Designing a minibinder against a DUF5615 domain-containing protein from Cytophagales

Target, a DUF5615 domain-containing protein: MSALHFIVDTQLPPVLATYLRRKGFNATHTINYPSAQFLSDPEIRSIAIEENRIIITKDEDFSDYYWVKGTPPRVLQLTLGNIRNNDLVDLIESNLPQIVTLFEQGAGFVIFGRTELIAY
Starting minibinder, 68 residues: MPPHTKIFFLPKEYKGAIAIFERRGKDAILTIRNSKGKEVKVILKADMSDEKVVEIAKRIYDEELKNQ

In silico complex, binder last:
């Protein structure tokens, strides 16, 4: 079982966190916290740091913060465009081993696109 | 800062094969892996363009991995 923990950002569906939990990961969604969808970006970062979670997001603000301040928190940024929830989960499932390996090898920031994964 | 690793998803005709580009200073290791887990590794310059990396990966797949 991987030691990687996740927090899924508000703009992504809670079913992604449910999927990750079914795969044995410790994963939450912002809806699982007090204030839920009203959590600010700094509050989400604080949760990620305190709970040692990788932020899964489609929002450039978390990625921009990474470029200025670095890790923690670590970030998985999705650049998949409009995508149905089932297709999102399928894409994550198909690529989860590679994503996990990248973070376990020390990546602080991973971009998951339609044609590539990029790790920093 | 340049990325440490890029993983390219090759087009559909390459049957789910991937190309893994890992920087090693001025050089990089390119690993092409087919769906059965067979691999070929080559050394490239780290500053090679993504387009050329993918082109090389496709050629290596066709020559060495397609029927493996």
């Amino acid at each position: 079982m991987s030691a990687l923990h996740f927090i899924v950002d508000t703009q992504l569906p809670p079913v992604l966190a449910t999927y990750l939990r079914r795969k044995g990961f410790n994963a939450t969604h912002t809806i699982n916290y007090p204030s839920a969808q009203f959590l600010s970006d700094p509050e989400i970062r604080s949760i990620a740091i305190e709970e040692n979670r990788i932020i899964i997001t489609k929002d450039e603000d978390f990625s921009d913060y990474y470029w200025v301040k670095g890790t923690p928190p670590r970030v998985l940024q999705l650049t998949l465009g409009n995508i149905r929830n089932n297709d999102l989960v399928d894409l994550i499932e198909s690529n989860l081993p590679q994503i996990v390996t990248l973070f376990e090898q020390g990546a602080g920031f991973v971009i998951f696109g339609r044609t590539e994964l990029i790790a920093y | 800062m340049p990325p440490h690793t890029k993983i390219f998803f090759l087009p559909k005709e390459y049957k789910g094969a991937i190309a893994i580009f890992e920087r090693r200073g001025k050089d990089a290791i390119l690993t092409i892996r087919n769906s059965k887990g067979k691999e070929v590794k080559v050394i490239l310059k780290a500053d090679m363009s993504d387009e050329k990396v993918v082109e090389i990966a496709k050629r290596i797949y066709d020559e060495e991995l397609k029927n493996q």
Every statement about binding here is inferred from computed structures; nothing was measured.

The first design takes the starting minibinder as its reference and combines three mutations, P2V, K6E and F9K. Pro2, in the N-terminal loop, only grazes the target's Tyr120. Lys6, in the binder's first strand, rests against the target's Ile118. Phe9, further along that strand, packs against the target's Asn95, Phe112, Arg114, Thr115, Glu116 and Leu117, while its backbone hydrogen-bonds to the backbone of Thr115. Carrying P2V, K6E and F9K, the minibinder is probably a much weaker binder than the reference, which stays as it was. The modelling gives no placement reliable enough to read new contacts from. One plausible contributor is the charged lysine replacing an aromatic ring at position 9, though the three changes cannot be separated.

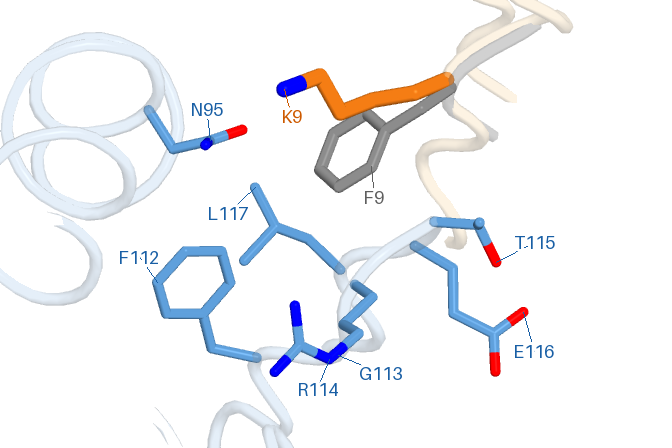
F9K in close-up, with the old side chain in gray, the new one in orange and the target's residues, including Asn95, Phe112 and Leu117, in blue. In every panel, a dashed line is a polar contact in that particular model; the text follows the consensus of the predictions, so the two can differ.

The second design makes a single mutation at the same strand position, F9W. The phenylalanine being replaced has the broad set of contacts just described, running from the target's Asn95 to its Leu117. With F9W, the binder is predicted to hold the target far less firmly, and the reference keeps Phe9. Yet Trp9 touches the same target residues and keeps the backbone hydrogen bond to Thr115, so the contacts do not explain the loss. Tryptophan's greater bulk may be hard to accommodate here, but that is only an inference.

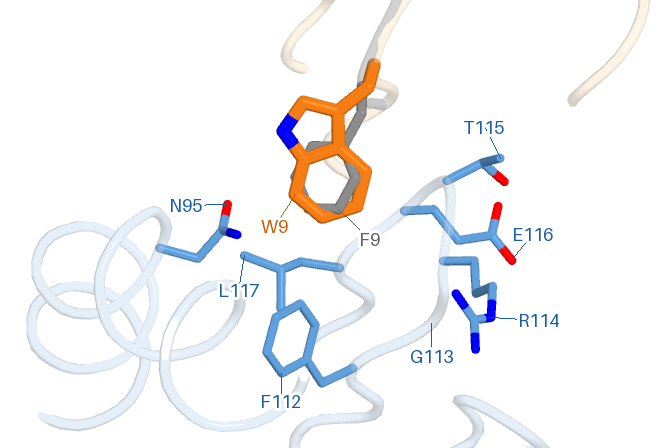
F9W in close-up, with the target's Asn95, Phe112, Arg114, Thr115, Glu116 and Leu117 among the residues drawn.

The next design changes the start of the first strand with H4L. His4 packs against the target's Tyr120, and its backbone hydrogen-bonds to the backbone of the target's Ala119. If H4L goes ahead, the reference is expected to be matched as a binder of the target, neither beaten nor clearly ahead, so His4 stays. Leu4 keeps both the packing on Tyr120 and the backbone hydrogen bond. The likely reading is that neither side chain does more here than cover the tyrosine.

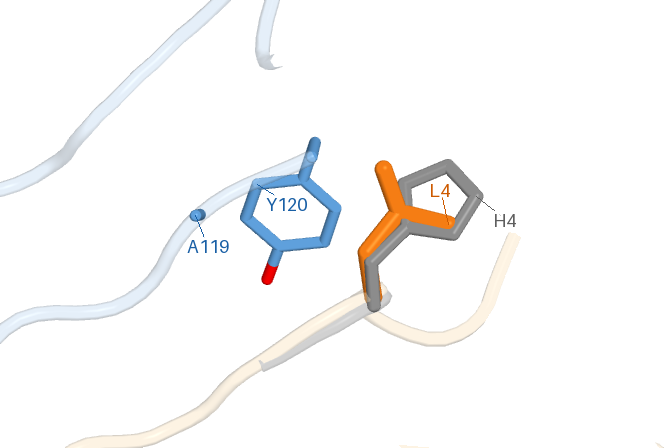
H4L in close-up, with the target's Ala119 and Tyr120.

The same position is then changed with H4R, again starting from a histidine that has only Tyr120 to pack on and a backbone hydrogen bond to Ala119. Looking at H4R, the predicted binding verdict is favorable, and Arg4 is carried forward into the reference. The arginine side chain hydrogen-bonds to the backbone of the target's Gln105 and packs on Ala107, Ala119 and Tyr120, while the strand's own bond to Ala119 remains. The gain probably comes from a longer, polar side chain reaching a loop that histidine does not touch.

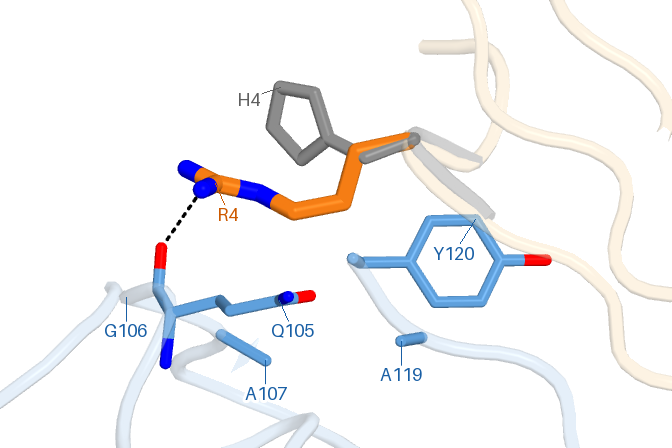
H4R in close-up, with the target's Gln105, Gly106, Ala107, Ala119 and Tyr120.

The following design joins T5A, K15G and K45S. Thr5, in the first strand, packs on the target's Leu102 and has a backbone hydrogen bond to Ala119. Lys15, in a loop, and Lys45, in the fourth strand, have no steady contact with the target. Were the binder to take on T5A, K15G and K45S, the predicted result would be an improvement in binding, and all three mutations join the reference. Ala5 keeps the backbone bond but gives up Leu102, and the other two positions still touch nothing. The contacts therefore do not account for the gain, and no single mutation can be credited.

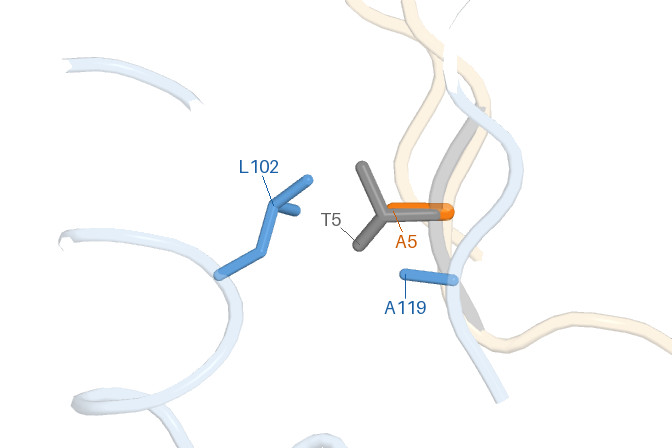
T5A in close-up, with the target's Leu102 and Ala119.

Four mutations come next: A5Q, I7R, F8Y and E22Q. Ala5 offers only its backbone bond to Ala119. Ile7, in the same strand, packs on the target's Gln98, Leu102 and Leu117 and pairs through its backbone with Leu117. Phe8 lightly touches Thr115 and Glu116, and Glu22, in the second strand, makes slight contact with Gln105. All told, the A5Q, I7R, F8Y and E22Q variant is predicted to bind the target much more weakly, and the reference is unchanged. Gln5 reaches Leu102 and Lys6 gains contact with Glu116, but Arg7 loses Leu102, Arg4 loses Ala107, and Phe9 loses Asn95 and Leu117. Placing a charge at position 7, beside two leucines, is a likely contributor, though not an isolated one.

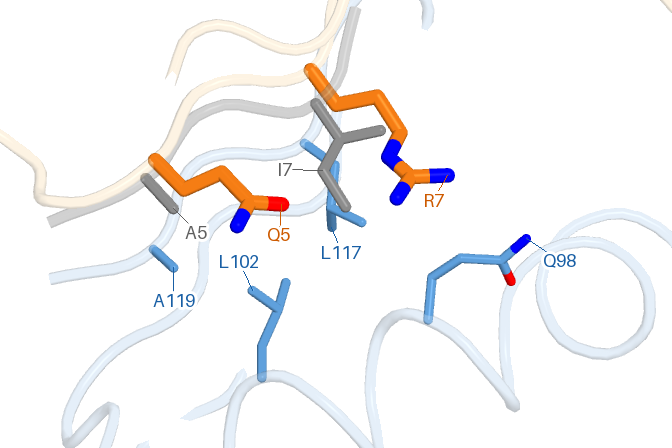
I7R and A5Q in close-up, with the target's Gln98, Leu102, Leu117 and Ala119.

Another group of four follows: R4K, I7K, F8L and E22L. In the reference, the Arg4 side chain now hydrogen-bonds to the backbone of both Gln105 and Gly106 and packs on Gly106, Ala107, Ala119 and Tyr120. Ile7 fills its place by Gln98, Leu102 and Leu117, while Phe8 and Glu22 have only light contacts. Carrying R4K, I7K, F8L and E22L, the minibinder is probably a far weaker binder than the reference, which is kept. No trustworthy placement emerges, so the new contacts are unknown. Lysine at position 7 again sets a charge against a largely greasy patch, which may be part of the problem.

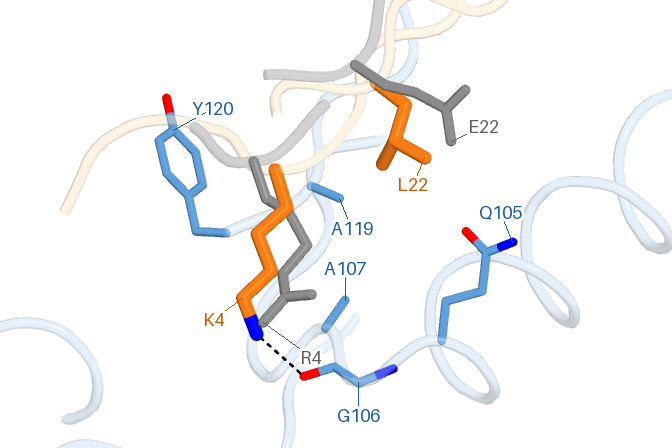
R4K and E22L in close-up, with the target's Gln105, Gly106, Ala107, Ala119 and Tyr120.

The next design changes both ends of the chain's surface with M1Q, P2E, V42T and K52E. Met1, in the N-terminal loop, packs on the target's Trp67, and Pro2 lightly meets Tyr120. Val42, in the fourth strand, and Lys52, in the first helix, have no steady target contact. With M1Q, P2E, V42T and K52E, the binder is predicted to hold the target more firmly, and all four mutations enter the reference. Gln1 has only light contact with Trp67 and Tyr120, Glu2 still grazes Tyr120, and positions 42 and 52 remain clear of the target. Nothing in these contacts explains the gain, and it cannot be assigned to one mutation.

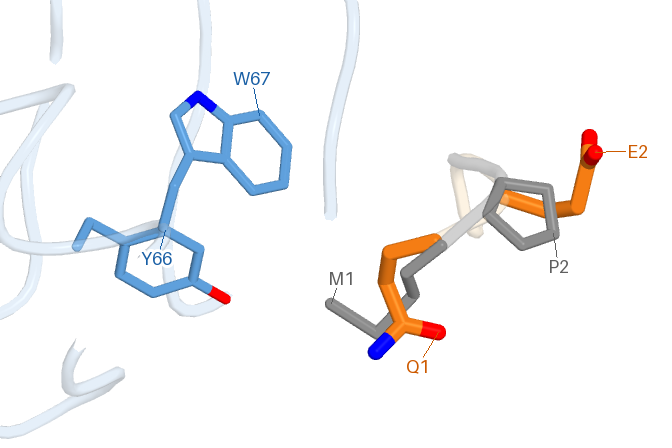
M1Q and P2E in close-up, with the target's Tyr66 and Trp67.

A single mutation, I7L, now tests the middle of the first strand. Ile7 packs on the target's Gln98, Leu102 and Leu117, with its backbone bonded to that of Leu117. If I7L goes ahead, the reference is expected to be the better binder of the target, so Ile7 stays. Leu7 keeps Gln98, Leu117 and the backbone bond but loses Leu102, and Ile18 in the second strand loses Gln98. The two side chains are equally greasy, so the difference probably lies in their shape.

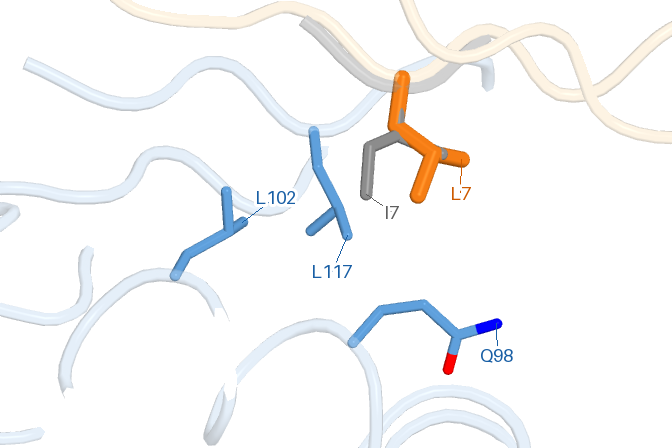
I7L in close-up, with the target's Gln98, Leu102 and Leu117.

The same isoleucine, with the same three packing partners, is then replaced through I7V. Looking at I7V, the predicted binding verdict is neutral, and the reference keeps Ile7. Val7 retains Gln98, Leu117 and the backbone bond and, like leucine, loses Leu102. Here, however, the binder's Arg33 gains a hydrogen bond to Gln98, which may offset the lost packing.

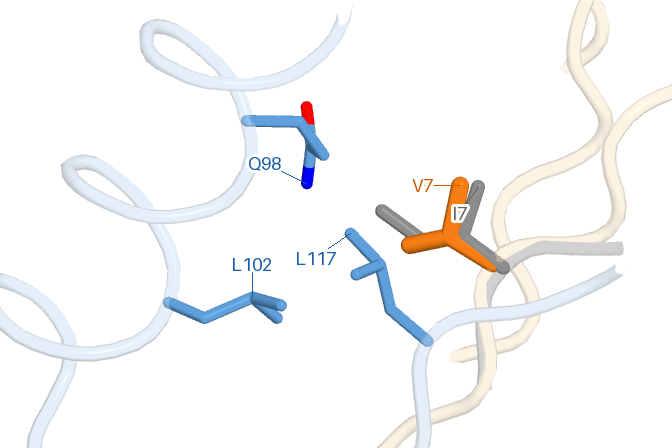
I7V in close-up, with the target's Gln98, Leu102 and Leu117.

Q1E, E2Y, R4Q and E22R are combined next. Gln1 and Glu2 touch the target only lightly, at Trp67 and Tyr120 for the first and Tyr120 for the second. Arg4 holds the Gln105 to Ala107 loop as well as Ala119 and Tyr120, and Glu22 brushes Gln105. Were the binder to take on Q1E, E2Y, R4Q and E22R, the predicted result would be a large loss of binding, and none is kept. Glu1 packs on Trp67 and Arg22 gains packing and a hydrogen bond at Gln105, but Gln4 retains only Tyr120 and its backbone bond to Ala119. The shorter, uncharged glutamine's loss of the loop is a probable factor.

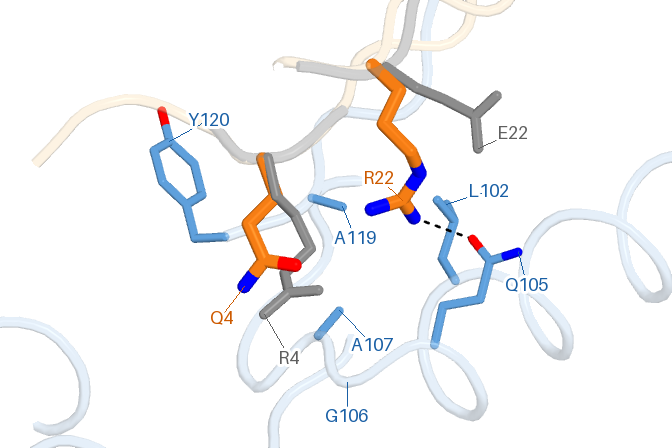
R4Q and E22R in close-up, with the target's Leu102, Gln105, Gly106, Ala107, Ala119 and Tyr120.

Three first-strand mutations follow: K6I, I7F and F9V. Lys6 lies against Ile118, Ile7 against Gln98, Leu102 and Leu117, and Phe9 across the wide patch from Asn95 to Leu117. All told, the K6I, I7F and F9V variant is predicted to bind the target far more weakly, and the reference stands. Ile6 and Phe7 preserve the contacts of the residues they replace, but Val9 packs only on Thr115, keeping its backbone bond there. Arg4 also loses Gly106, and Ile18 loses Gln98. Valine is probably too small to cover what phenylalanine covers.

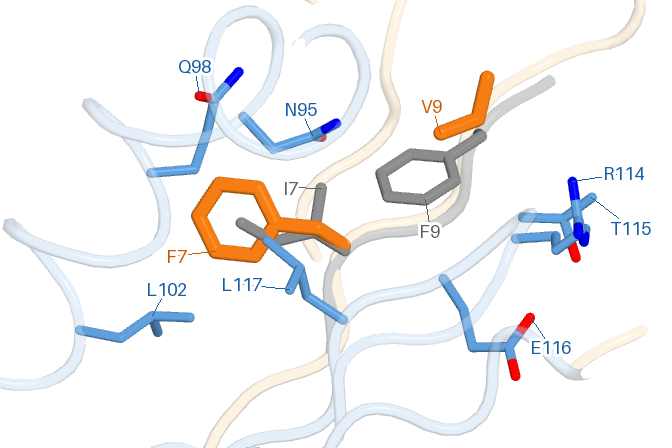
I7F and F9V in close-up, with target residues including Asn95, Gln98, Leu102, Thr115 and Leu117.

The next set is R4Y, A5V, I7A and D50Y. Arg4 and Ile7 have the broad contacts already described, and Ala5 contributes its backbone bond to Ala119. Asp50, in the first helix, sits close to the target's Glu116, a pairing of like charges. Carrying R4Y, A5V, I7A and D50Y, the minibinder is probably a much weaker binder than the reference, which is retained. Without a dependable placement, the new contacts cannot be described. Alanine's small size at position 7 may matter, but this design cannot show whether removing the negative charge at position 50 helps.

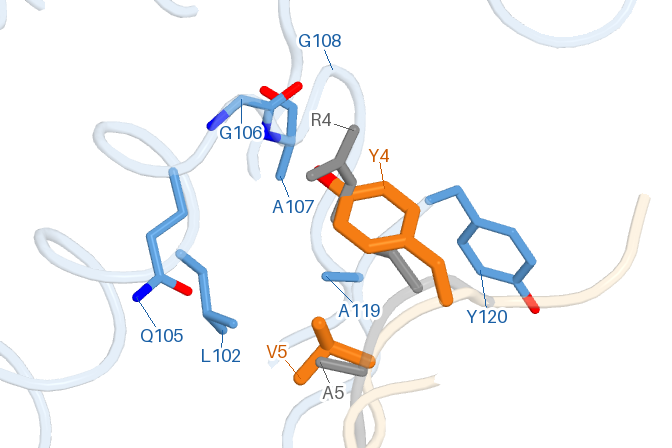
R4Y and A5V in close-up, with target residues including Leu102, Gln105, Ala107, Ala119 and Tyr120.

P3A, R4D and I18Y are then made together. Pro3, in the N-terminal loop, packs on the target's Ile118 and Tyr120, Arg4 grips the nearby loop, and Ile18 packs on Gln98. With P3A, R4D and I18Y, the binder is predicted to hold the target far less firmly, and all three are dropped. Ala3 keeps only Tyr120, Asp4 only its backbone bond to Ala119, and Tyr18 only a light touch on Gln98. Aspartate is short and oppositely charged, so it probably cannot replace arginine's reach.

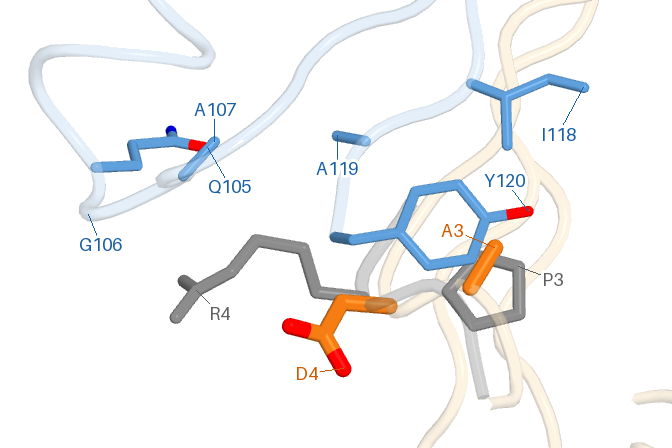
R4D and P3A in close-up, with the target's Gln105, Gly106, Ala107, Ile118, Ala119 and Tyr120.

The next design carries E2P, K26L and E51K. Glu2 lightly touches Tyr120, while Lys26, in a loop, and Glu51, in the first helix, have no steady target contact. If E2P, K26L and E51K go ahead, the reference is expected to be matched as a binder of the target, and it is left unchanged. Pro2 makes the same slight contact as Glu2, and the other two positions still meet nothing, which fits the neutral prediction.

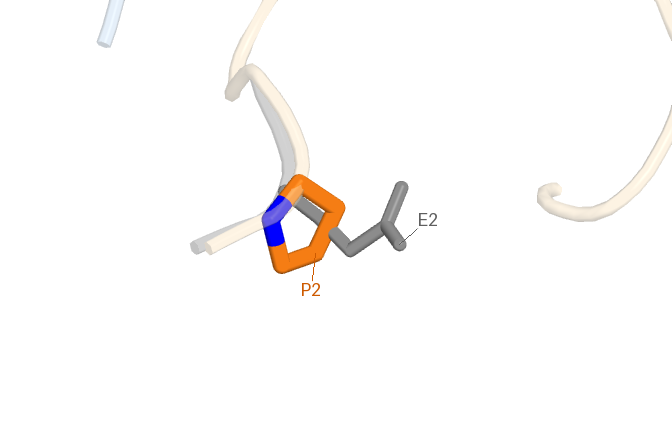
E2P in close-up, with no target residue near enough to be drawn.

A5M, K6R, I18K and E22K are tried together. Ala5 has its backbone bond to Ala119, Lys6 packs on Ile118, Ile18 packs on Gln98, and Glu22 lightly touches Gln105. Looking at A5M, K6R, I18K and E22K, the predicted binding verdict is strongly unfavorable, and the reference remains. Met5 packs on Leu102, and Arg6 forms a salt bridge with Glu116 while still covering Ile118. Against that, Lys18 merely grazes Asn95, Lys22 loses Gln105, Arg4 loses Gly106 and Ala107, and Ile7 loses Leu102. The new contacts probably cost more than they bring, though which mutation is responsible stays open.

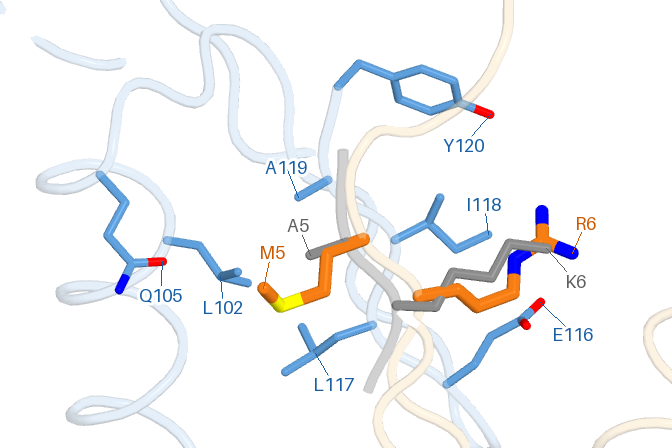
A5M and K6R in close-up, with target residues including Leu102, Gln105, Glu116, Ile118 and Ala119.

E2A is made alone, at a loop residue whose only contact is a light one with Tyr120. Were the binder to take on E2A, the predicted result would be no change in binding, and Glu2 stays. Ala2 makes the same slight contact, which suggests that this side chain matters little to the interface.

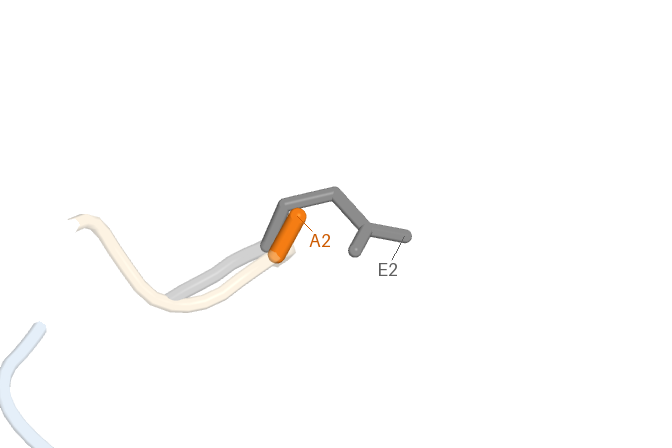
E2A in close-up, with no target residue near enough to be drawn.

P3W, F9L and E22K form the next design. Pro3 packs on Ile118 and Tyr120, Phe9 spans Asn95 to Leu117, and Glu22 lightly touches Gln105. All told, the P3W, F9L and E22K variant is predicted to bind the target more weakly, and its mutations are not adopted. Lys22 gains a hydrogen bond to Gln105, but Trp3 loses Ile118, and Leu9 packs only on Thr115, keeping its backbone bond. Leucine lacks phenylalanine's aromatic ring and probably covers too little of the patch.

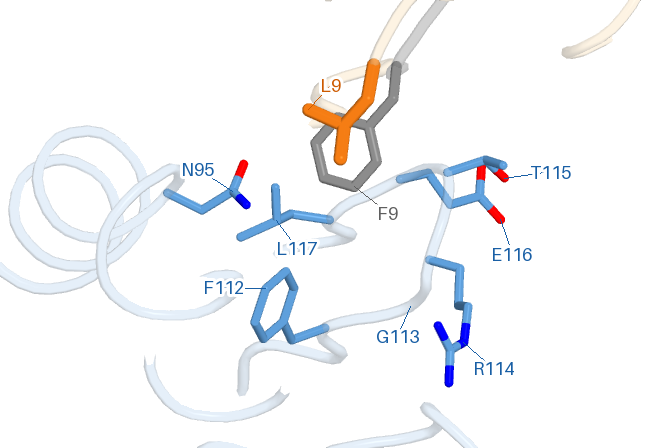
F9L in close-up, with the target's Asn95, Phe112, Arg114, Thr115, Glu116 and Leu117 among the residues drawn.

The best design overall is therefore the reference carrying M1Q, P2E, H4R, T5A, K15G, V42T, K45S and K52E, predicted to be a far stronger binder than the starting minibinder.

Final design: QEPRAKIFFLPKEYGGAIAIFERRGKDAILTIRNSKGKEVKTILSADMSDEEVVEIAKRIYDEELKNQ

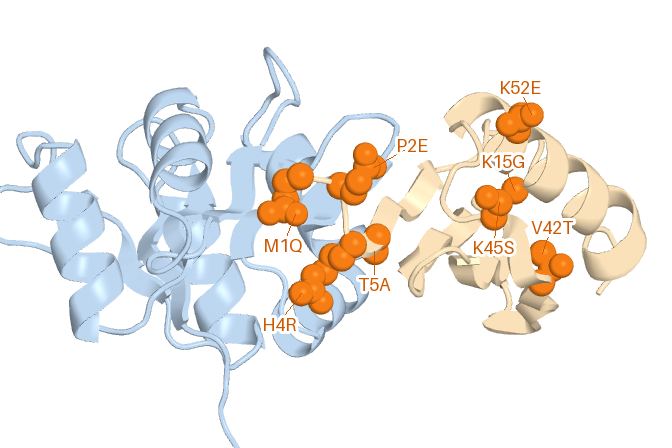
The whole final complex, with the target in pale blue, the binder in pale orange and the side chains that differ from the start as orange spheres.

What this target wants, as far as the predictions go, is a binder strand laid along its own edge, with backbone hydrogen bonds to Thr115, Leu117 and Ala119. These bonds survive in several designs that are predicted to fail, so they do not suffice, and the side chains must fit too.

Position 9 favors phenylalanine. Tryptophan alone is predicted to be much worse, and lysine, valine and leucine appear only in weaker combinations. Position 7 favors a compact, branched, greasy side chain: isoleucine and valine are predicted to be equivalent, and leucine is worse. Arginine, lysine, alanine and phenylalanine there all occur in losing groups, so their separate effects are unproven, but a charge beside Leu102 and Leu117 looks unwise.

Position 4 favors arginine, which reaches the backbone of Gln105 and Gly106. It is predicted to beat histidine, which leucine only equals; lysine, glutamine, tyrosine and aspartate all sit in losing combinations. At position 5, alanine belongs to a winning group, but its own share is unknown, and the larger replacements that regain Leu102 come in designs predicted to be weaker. Proline at 3, lysine at 6 and isoleucine at 18 are best kept for now, since their replacements were tested only within losing groups.

Position 2 is tolerant, with glutamate, proline and alanine predicted to be about equal. At position 22, new contacts with Gln105 do not rescue the designs that contain them. Asp50 still faces Glu116 with like charge, and its replacement remains untested on its own. The predictions favor protecting Phe9, Ile7 and Arg4 first, and avoiding changes that gain one contact while loosening these three.